User: The target is an HTH cro/C1-type domain-containing protein from Bacillales: MNLPESVGNRIRELRKAKGWTQEQLAEAASLHYSYIGGVERGDRNISLETLAKIITAFQVPAVEIFRFEDETDRRKALDEHMTLISDRSTEEIAAITKINREVIATMGYGVGAKKH

The starting antibody Fv, numbered sequentially along each chain, is: VH: QVQLQQSGPRLVRPSQTLSLTCAISGDSVSLSRSSWSWIRQSPSRGLEWLGRTVILGYVWNDYAVSVKSRITVNPDTSRNQFTLQLNSVTPEDTALYYCARAYQGDDDSVLSHFDYWGQGTLVTVSS VL: QSALTQPASVSGSPGQSITISCTGTSSDLSSSALVNWYQQHPDKAPKVLLYENSKRPSGVSSRFSGSKSGNTASLTISGLQAEDQADYHCSSVASGGLYVFGGGTKLTVL

The predicted pose of the binder on its target:
Amino acid sequence: MNLPESVGNRIRELRKAKGWTQEQLAEAASLHYSYIGGVERGDRNISLETLAKIITAFQVPAVEIFRFEDETDRRKALDEHMTLISDRSTEEIAAITKINREVIATMGYGVGAKKH
Amino acid sequence: QVQLQQSGPRLVRPSQTLSLTCAISGDSVSLSRSSWSWIRQSPSRGLEWLGRTVILGYVWNDYAVSVKSRITVNPDTSRNQFTLQLNSVTPEDTALYYCARAYQGDDDSVLSHFDYWGQGTLVTVSS
Amino acid sequence: QSALTQPASVSGSPGQSITISCTGTSSDLSSSALVNWYQQHPDKAPKVLLYENSKRPSGVSSRFSGSKSGNTASLTISGLQAEDQADYHCSSVASGGLYVFGGGTKLTVL
């Protein structure tokens, strides 16, 4: 994946979620609006200083700029799974792991296998 | 096409929590193309935006300053709905409550208008 | 107090043109912000009339037009008709990403 394009698409997503025009984002970040268009398209290789202005304007953690859409549903599912087990004892987690292993085996991830 | 169907109690006692649900058909709360808002209307204050939720791989919420300390808006992807919880209500929270979608589109421009609205739920806060 | 200021009421006769203003501070309605307009008939939810200052959704008459200059937006209804009698609301996204509405304008025809 082209990193400037992926970051640009993410900036566009966050801007739209705020309901902002490109000019409003430029105003909030103290940038010229023509730079925002190029940044969002991935046509500009922006500095970390410029990226920091944009992050500050969104009031989000910097990591959210790198949370690309294709991974987000998977990460949410993984986070929910970890939350489910995080408060369990080591013995409980081990037991859950054994159950999960059996469930995964029966899901038919081998050649010709079928759920029982 | 898109429909928003509201449900929830119409009478809430002071100091309790107002809870409403907005069920979505013809669209998905889990897609990043729309944001989902609660808006209320009263004769004294007109239309008042309360808050929104959007899922961008991560749940994003923004709330109006006037209610920020008391409000929660939650998406529910398994039921394709989103909810409003407004804590510690007073009679001033009596209003007609709407849920609404703001479609963001896929182009470079922002469409921040509310194109679909729920039917409205008149919630009265009184003893 | 509403973030955006609209006249409380306006009136006009059939066939006339009327204009409803919507004004905000630079933080509530900046010069670069976009304004949306909603029409609301009694006992119904608002319906979008204009978006992005002047764009009409499919199905909205060309009698409705809009403009914005600085911190003031205007909705103009030409060829006024009886069914135009309704409440009209402006809205925008203020600084910080928070949505704001005007106080609403009641239009009376005749």

Advisor: None of these binders has been made or tested; all structures and binding effects are predictions.

User: Heavy Ile55 grazes target Lys76, and light Gly96 grazes target Lys18 and Trp20. Summarise the binding consequence of heavy I55L/light G96E.

Advisor: Predicted binding is essentially unaltered, so the start remains the reference. Both replacements keep the same marginal contacts, probably too slight to matter.

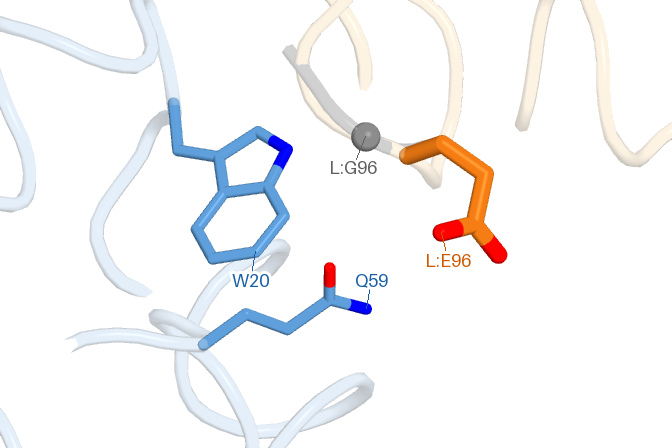
Light G96E beside target Trp20 and Gln59, with the old side chain gray, the new orange and the target blue. Dashes in these pictures mark polar contacts in a single prediction; a bond that most other predictions lack is treated as absent in the text.

User: Heavy Leu56 lies against target Glu13 and Leu14, its backbone hydrogen-bonding to Arg10, while heavy Tyr58 meets target Glu64. Any binding penalty from heavy L56I/Y58L?

Advisor: None; it's a predicted bonus, and this mutant becomes the reference. The same contacts persist, so they don't explain the gain.

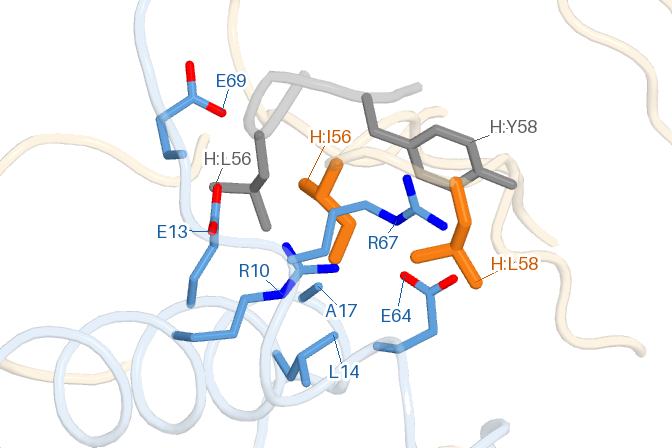
Heavy L56I/Y58L among target Arg10, Glu13, Leu14 and Glu64.

User: Heavy Val54 brushes target Ala17; heavy Trp60 nestles against target Leu14, Ala17, Lys18, Phe58 and Val60. In which direction does heavy V54F/W60L push binding?

Advisor: Sharply downward, in the prediction. Heavy Phe54 rests on target Ala17, but heavy Leu60 hardly reaches target Val60. Leucine seems too small to cover this largely hydrophobic patch.

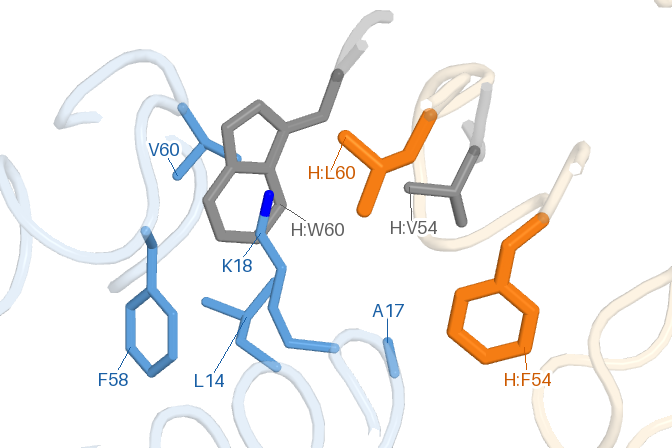
Heavy V54F/W60L with target Leu14, Ala17 and Val60.

User: Heavy Arg33 forms salt bridges with target Glu13 and Glu69 near Arg10; heavy Arg52 sits near target Lys18, also positive. Does heavy R33K/R52G lose affinity?

Advisor: Yes, predicted affinity drops. Lysine keeps both bridges, while glycine makes no lasting contact. Heavy Arg52 may be useful despite the neighbouring charge, though neither mutation is isolated.

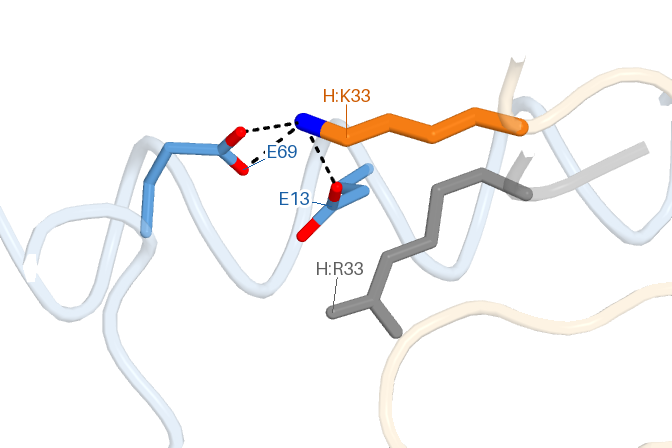
Heavy R33K with target Glu13 and Glu69.

User: At those same two arginines, does heavy R33P/R52N weaken binding?

Advisor: Yes, it is predicted to. Neither replacement steadily contacts the target. The lost salt bridges may contribute, but both mutants also share the removal of heavy Arg52.

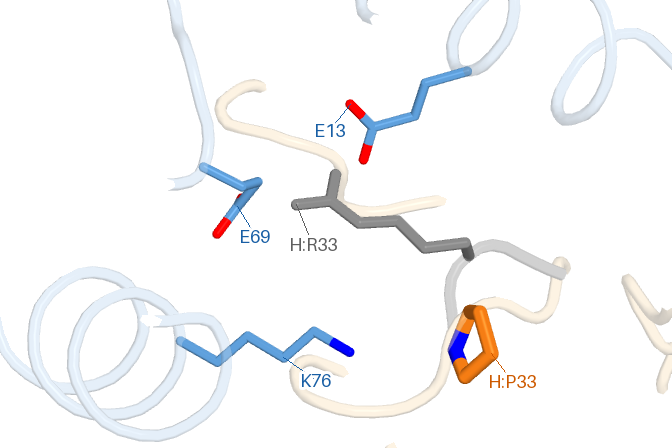
Heavy R33P with target Glu13, Glu69 and Lys76.

User: Heavy Asp107 has a backbone hydrogen bond to target Lys16; light Gly97 skims target Lys18 and Trp20. Tell me plainly whether heavy D107N/light G97F helps or harms binding.

Advisor: It harms predicted binding. Phenylalanine presses against target Lys18 and Trp20, but heavy positions 105 and 107 lose their bonds to target Lys16. The added packing apparently cannot compensate.

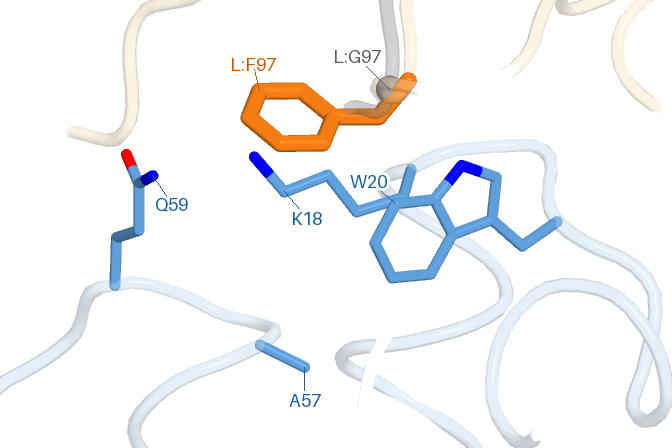
Light G97F beside target Lys18 and Trp20.

User: Heavy Leu31 has no stable contact, and light Gly96 grazes target Lys18 and Trp20. Summarise the binding consequence of heavy L31N/light G96S.

Advisor: Enhanced binding is predicted, making this the reference. Neither new residue makes much contact, but light Ala94 gains a backbone hydrogen bond to target Trp20, while light Ser32 loses its bond to target Glu27. A subtle adjustment of CDR-L3 may be responsible.

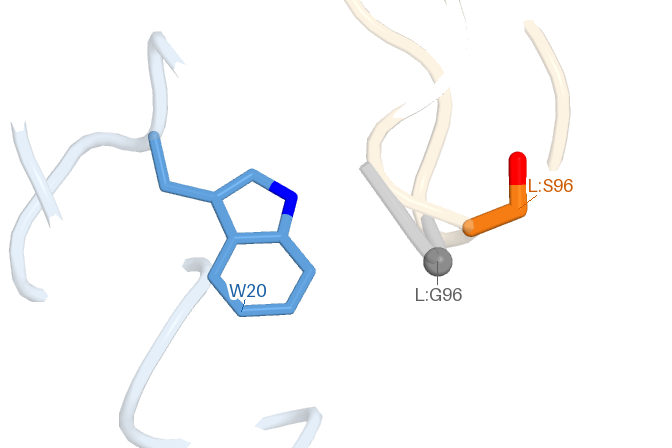
Light G96S beside target Trp20.

User: Heavy Ile56 contacts target Arg10, Glu13 and Leu14; heavy Val110 lies on target Gly19 and Trp20. Any binding penalty from heavy I56N/V110E?

Advisor: Yes, a large predicted penalty. The complex cannot be modelled reliably, so the new contacts are unknown. Polar replacements plausibly suit these packing positions poorly.

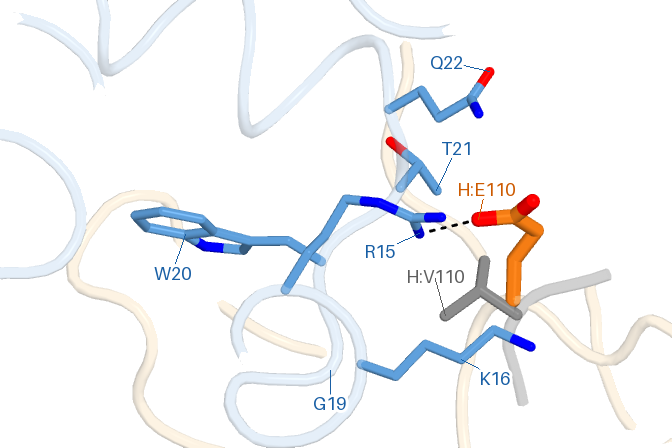
Heavy V110E with target Lys16, Gly19 and Trp20.

User: Heavy Trp60 covers the hydrophobic patch, and heavy Gln104 touches target Lys16 and hydrogen-bonds to its backbone. In which direction does heavy W60L/Q104R push binding?

Advisor: Steeply downward, as computed. Arginine still touches target Lys16 but lacks the hydrogen bond. Leucine again leaves most of the patch, making it the common suspect.

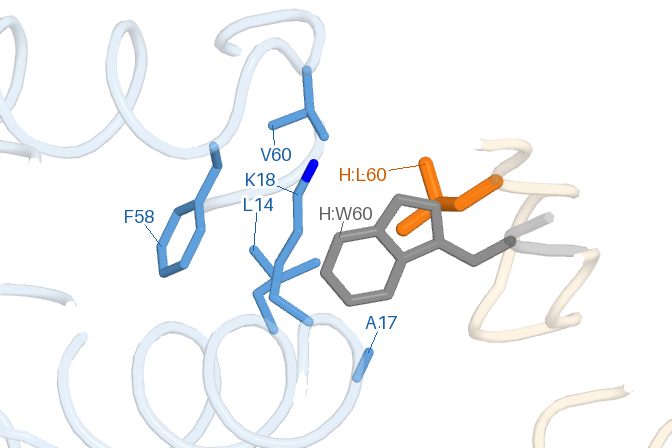
Heavy W60L with target Leu14, Phe58 and Val60.

User: Heavy Gly57 has a backbone hydrogen bond to target Arg67, and heavy Asp106 grazes target Lys16. Does heavy G57S/D106G lose affinity?

Advisor: Yes, much predicted affinity is lost. Serine touches target Arg67 without the bond, heavy Gly106 has no lasting contact, and heavy Gly105 loses its bond to target Lys16. Removing one flexible glycine and adding another may reshape both loops.

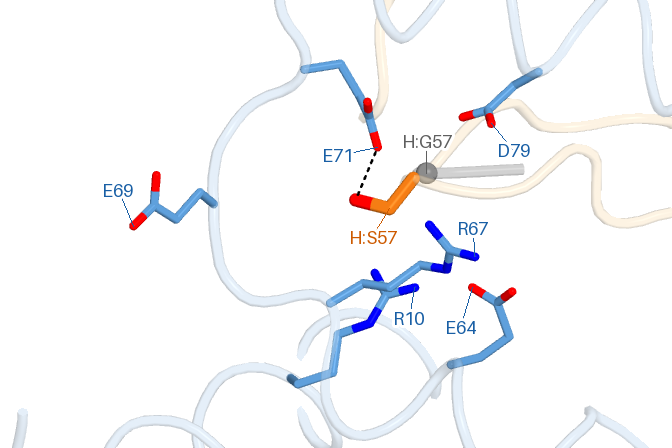
Heavy G57S with target Arg10, Glu64 and Arg67.

User: Heavy Trp60 rests on its patch, and light Ala94 bonds through its backbone to target Trp20. Does heavy W60V/light A94W weaken binding?

Advisor: Yes, severely in the prediction. Valine makes no sustained contact, and light Trp94 merely brushes target Trp20 and Gln24. Both the missing packing and the missing bond may contribute.

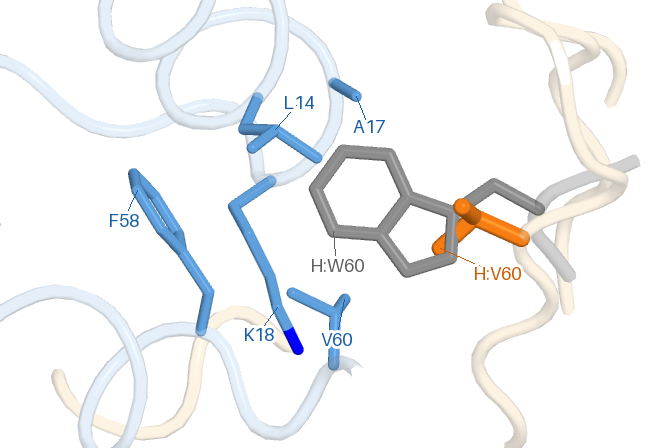
Heavy W60V with target Leu14, Phe58 and Val60.

User: Heavy Ile56 sits against target Glu13 and Leu14, and light Gly97 skims target Lys18 and Trp20. Tell me plainly whether heavy I56Y/light G97H helps or harms binding.

Advisor: It greatly harms predicted binding, and no trustworthy pose emerges. The rings may crowd sites suited to smaller residues, but there are no reliable contacts to confirm that.

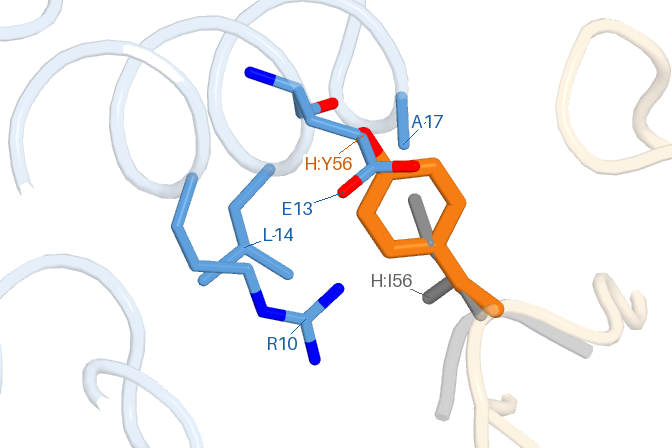
Heavy I56Y, laid onto the reference pose, with target Arg10, Glu13 and Leu14.

User: Heavy Ser30 brushes target Lys76, and heavy Trp60 spans its patch. Summarise the binding consequence of heavy S30H/W60F.

Advisor: Greatly reduced predicted binding. Histidine settles against target Lys76, but phenylalanine reaches only target Val60 and Glu64. A smaller aromatic ring apparently cannot replace the indole.

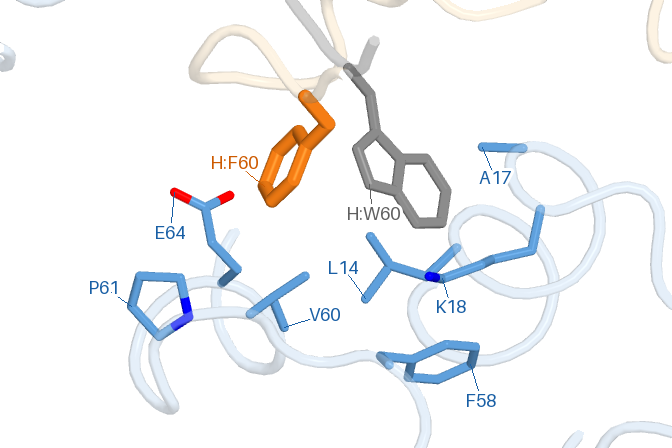
Heavy W60F with target Leu14, Val60 and Glu64.

User: Heavy Leu58 meets target Glu64, and light Ser95 grazes target Trp20. Any binding penalty from heavy L58F/light S95I?

Advisor: None; a bonus is predicted, and this becomes the reference. Phenylalanine adds target Val60, while isoleucine lies along target Gln24, Glu27 and Ala28. Broader packing at either site could explain it.

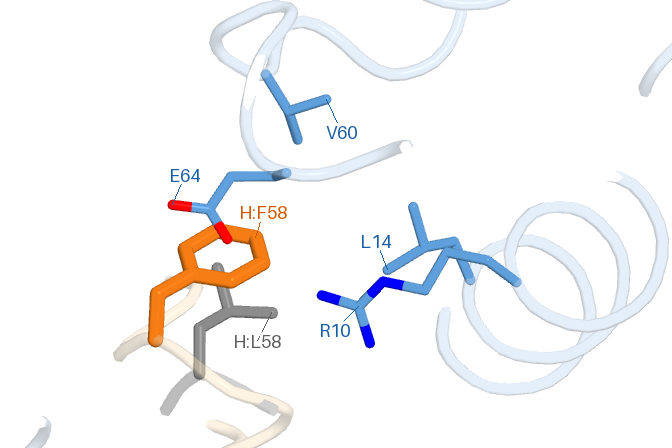
Heavy L58F with target Val60 and Glu64.

User: Heavy Trp60 still covers its patch, and light Ala94 bonds to target Trp20. In which direction does heavy W60A/light A94I push binding?

Advisor: Far downward, as modelled. Alanine loses the patch and isoleucine the bond. Heavy Ile56 and Phe58 pick up target Ala17 and Leu14, apparently too little to compensate.

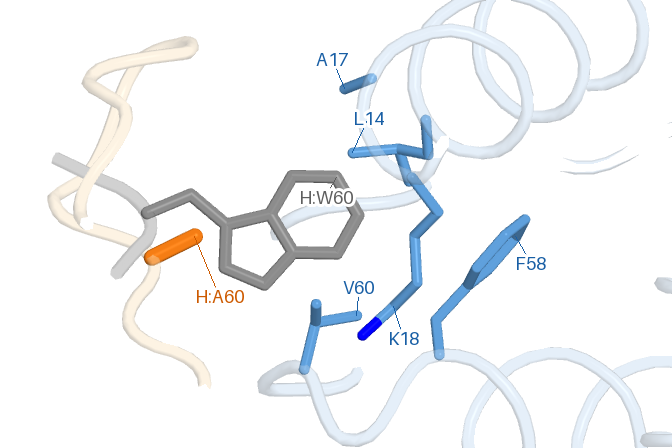
Heavy W60A with target Leu14, Ala17 and Val60.

User: Heavy Phe58 touches target Val60 and Glu64; heavy Val110 touches target Gly19 and Trp20. Does heavy F58W/V110I lose affinity?

Advisor: Yes, a large loss is predicted. The larger residues add target Leu14 and Lys16 respectively, but heavy Gly57 and Gln104 lose their hydrogen bonds. Extra bulk may displace the loops.

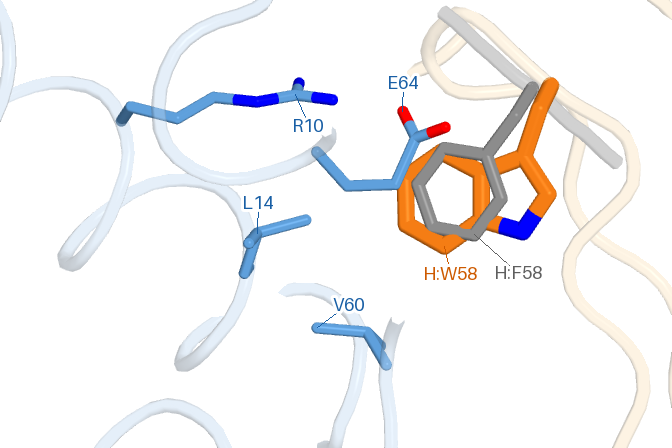
Heavy F58W with target Leu14, Val60 and Glu64.

User: Which design ranks highest, and what does this target want?

Advisor: Heavy L31N/L56I/Y58F with light S95I/G96S, predicted to bind far better than the start: VH: QVQLQQSGPRLVRPSQTLSLTCAISGDSVSNSRSSWSWIRQSPSRGLEWLGRTVIIGFVWNDYAVSVKSRITVNPDTSRNQFTLQLNSVTPEDTALYYCARAYQGDDDSVLSHFDYWGQGTLVTVSS VL: QSALTQPASVSGSPGQSITISCTGTSSDLSSSALVNWYQQHPDKAPKVLLYENSKRPSGVSSRFSGSKSGNTASLTISGLQAEDQADYHCSSVAISGLYVFGGGTKLTVL

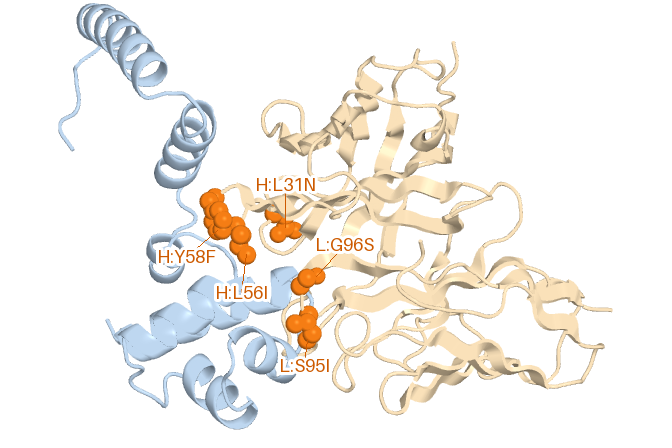
The final complex, target pale blue and binder pale orange, with side chains changed from the start as orange spheres.

The predictions favor tryptophan at heavy 60, covering target Leu14, Ala17, Lys18, Phe58 and Val60. Every mutant replacing it fares far worse, although each carries a second mutation. They also favor fitted hydrophobic side chains: heavy Ile56, Phe58 and Val110, and light Ile95.

The favored interface keeps hydrogen bonds from heavy Gly57, Gln104 and Asp107 and light Ala94, plus salt bridges from heavy Asp62 and Asp108 to target Lys18 and Arg12. The paired mutations argue against removing heavy Arg52, putting polar residues at heavy 56 and 110, and adding bulk at the expense of backbone hydrogen bonds.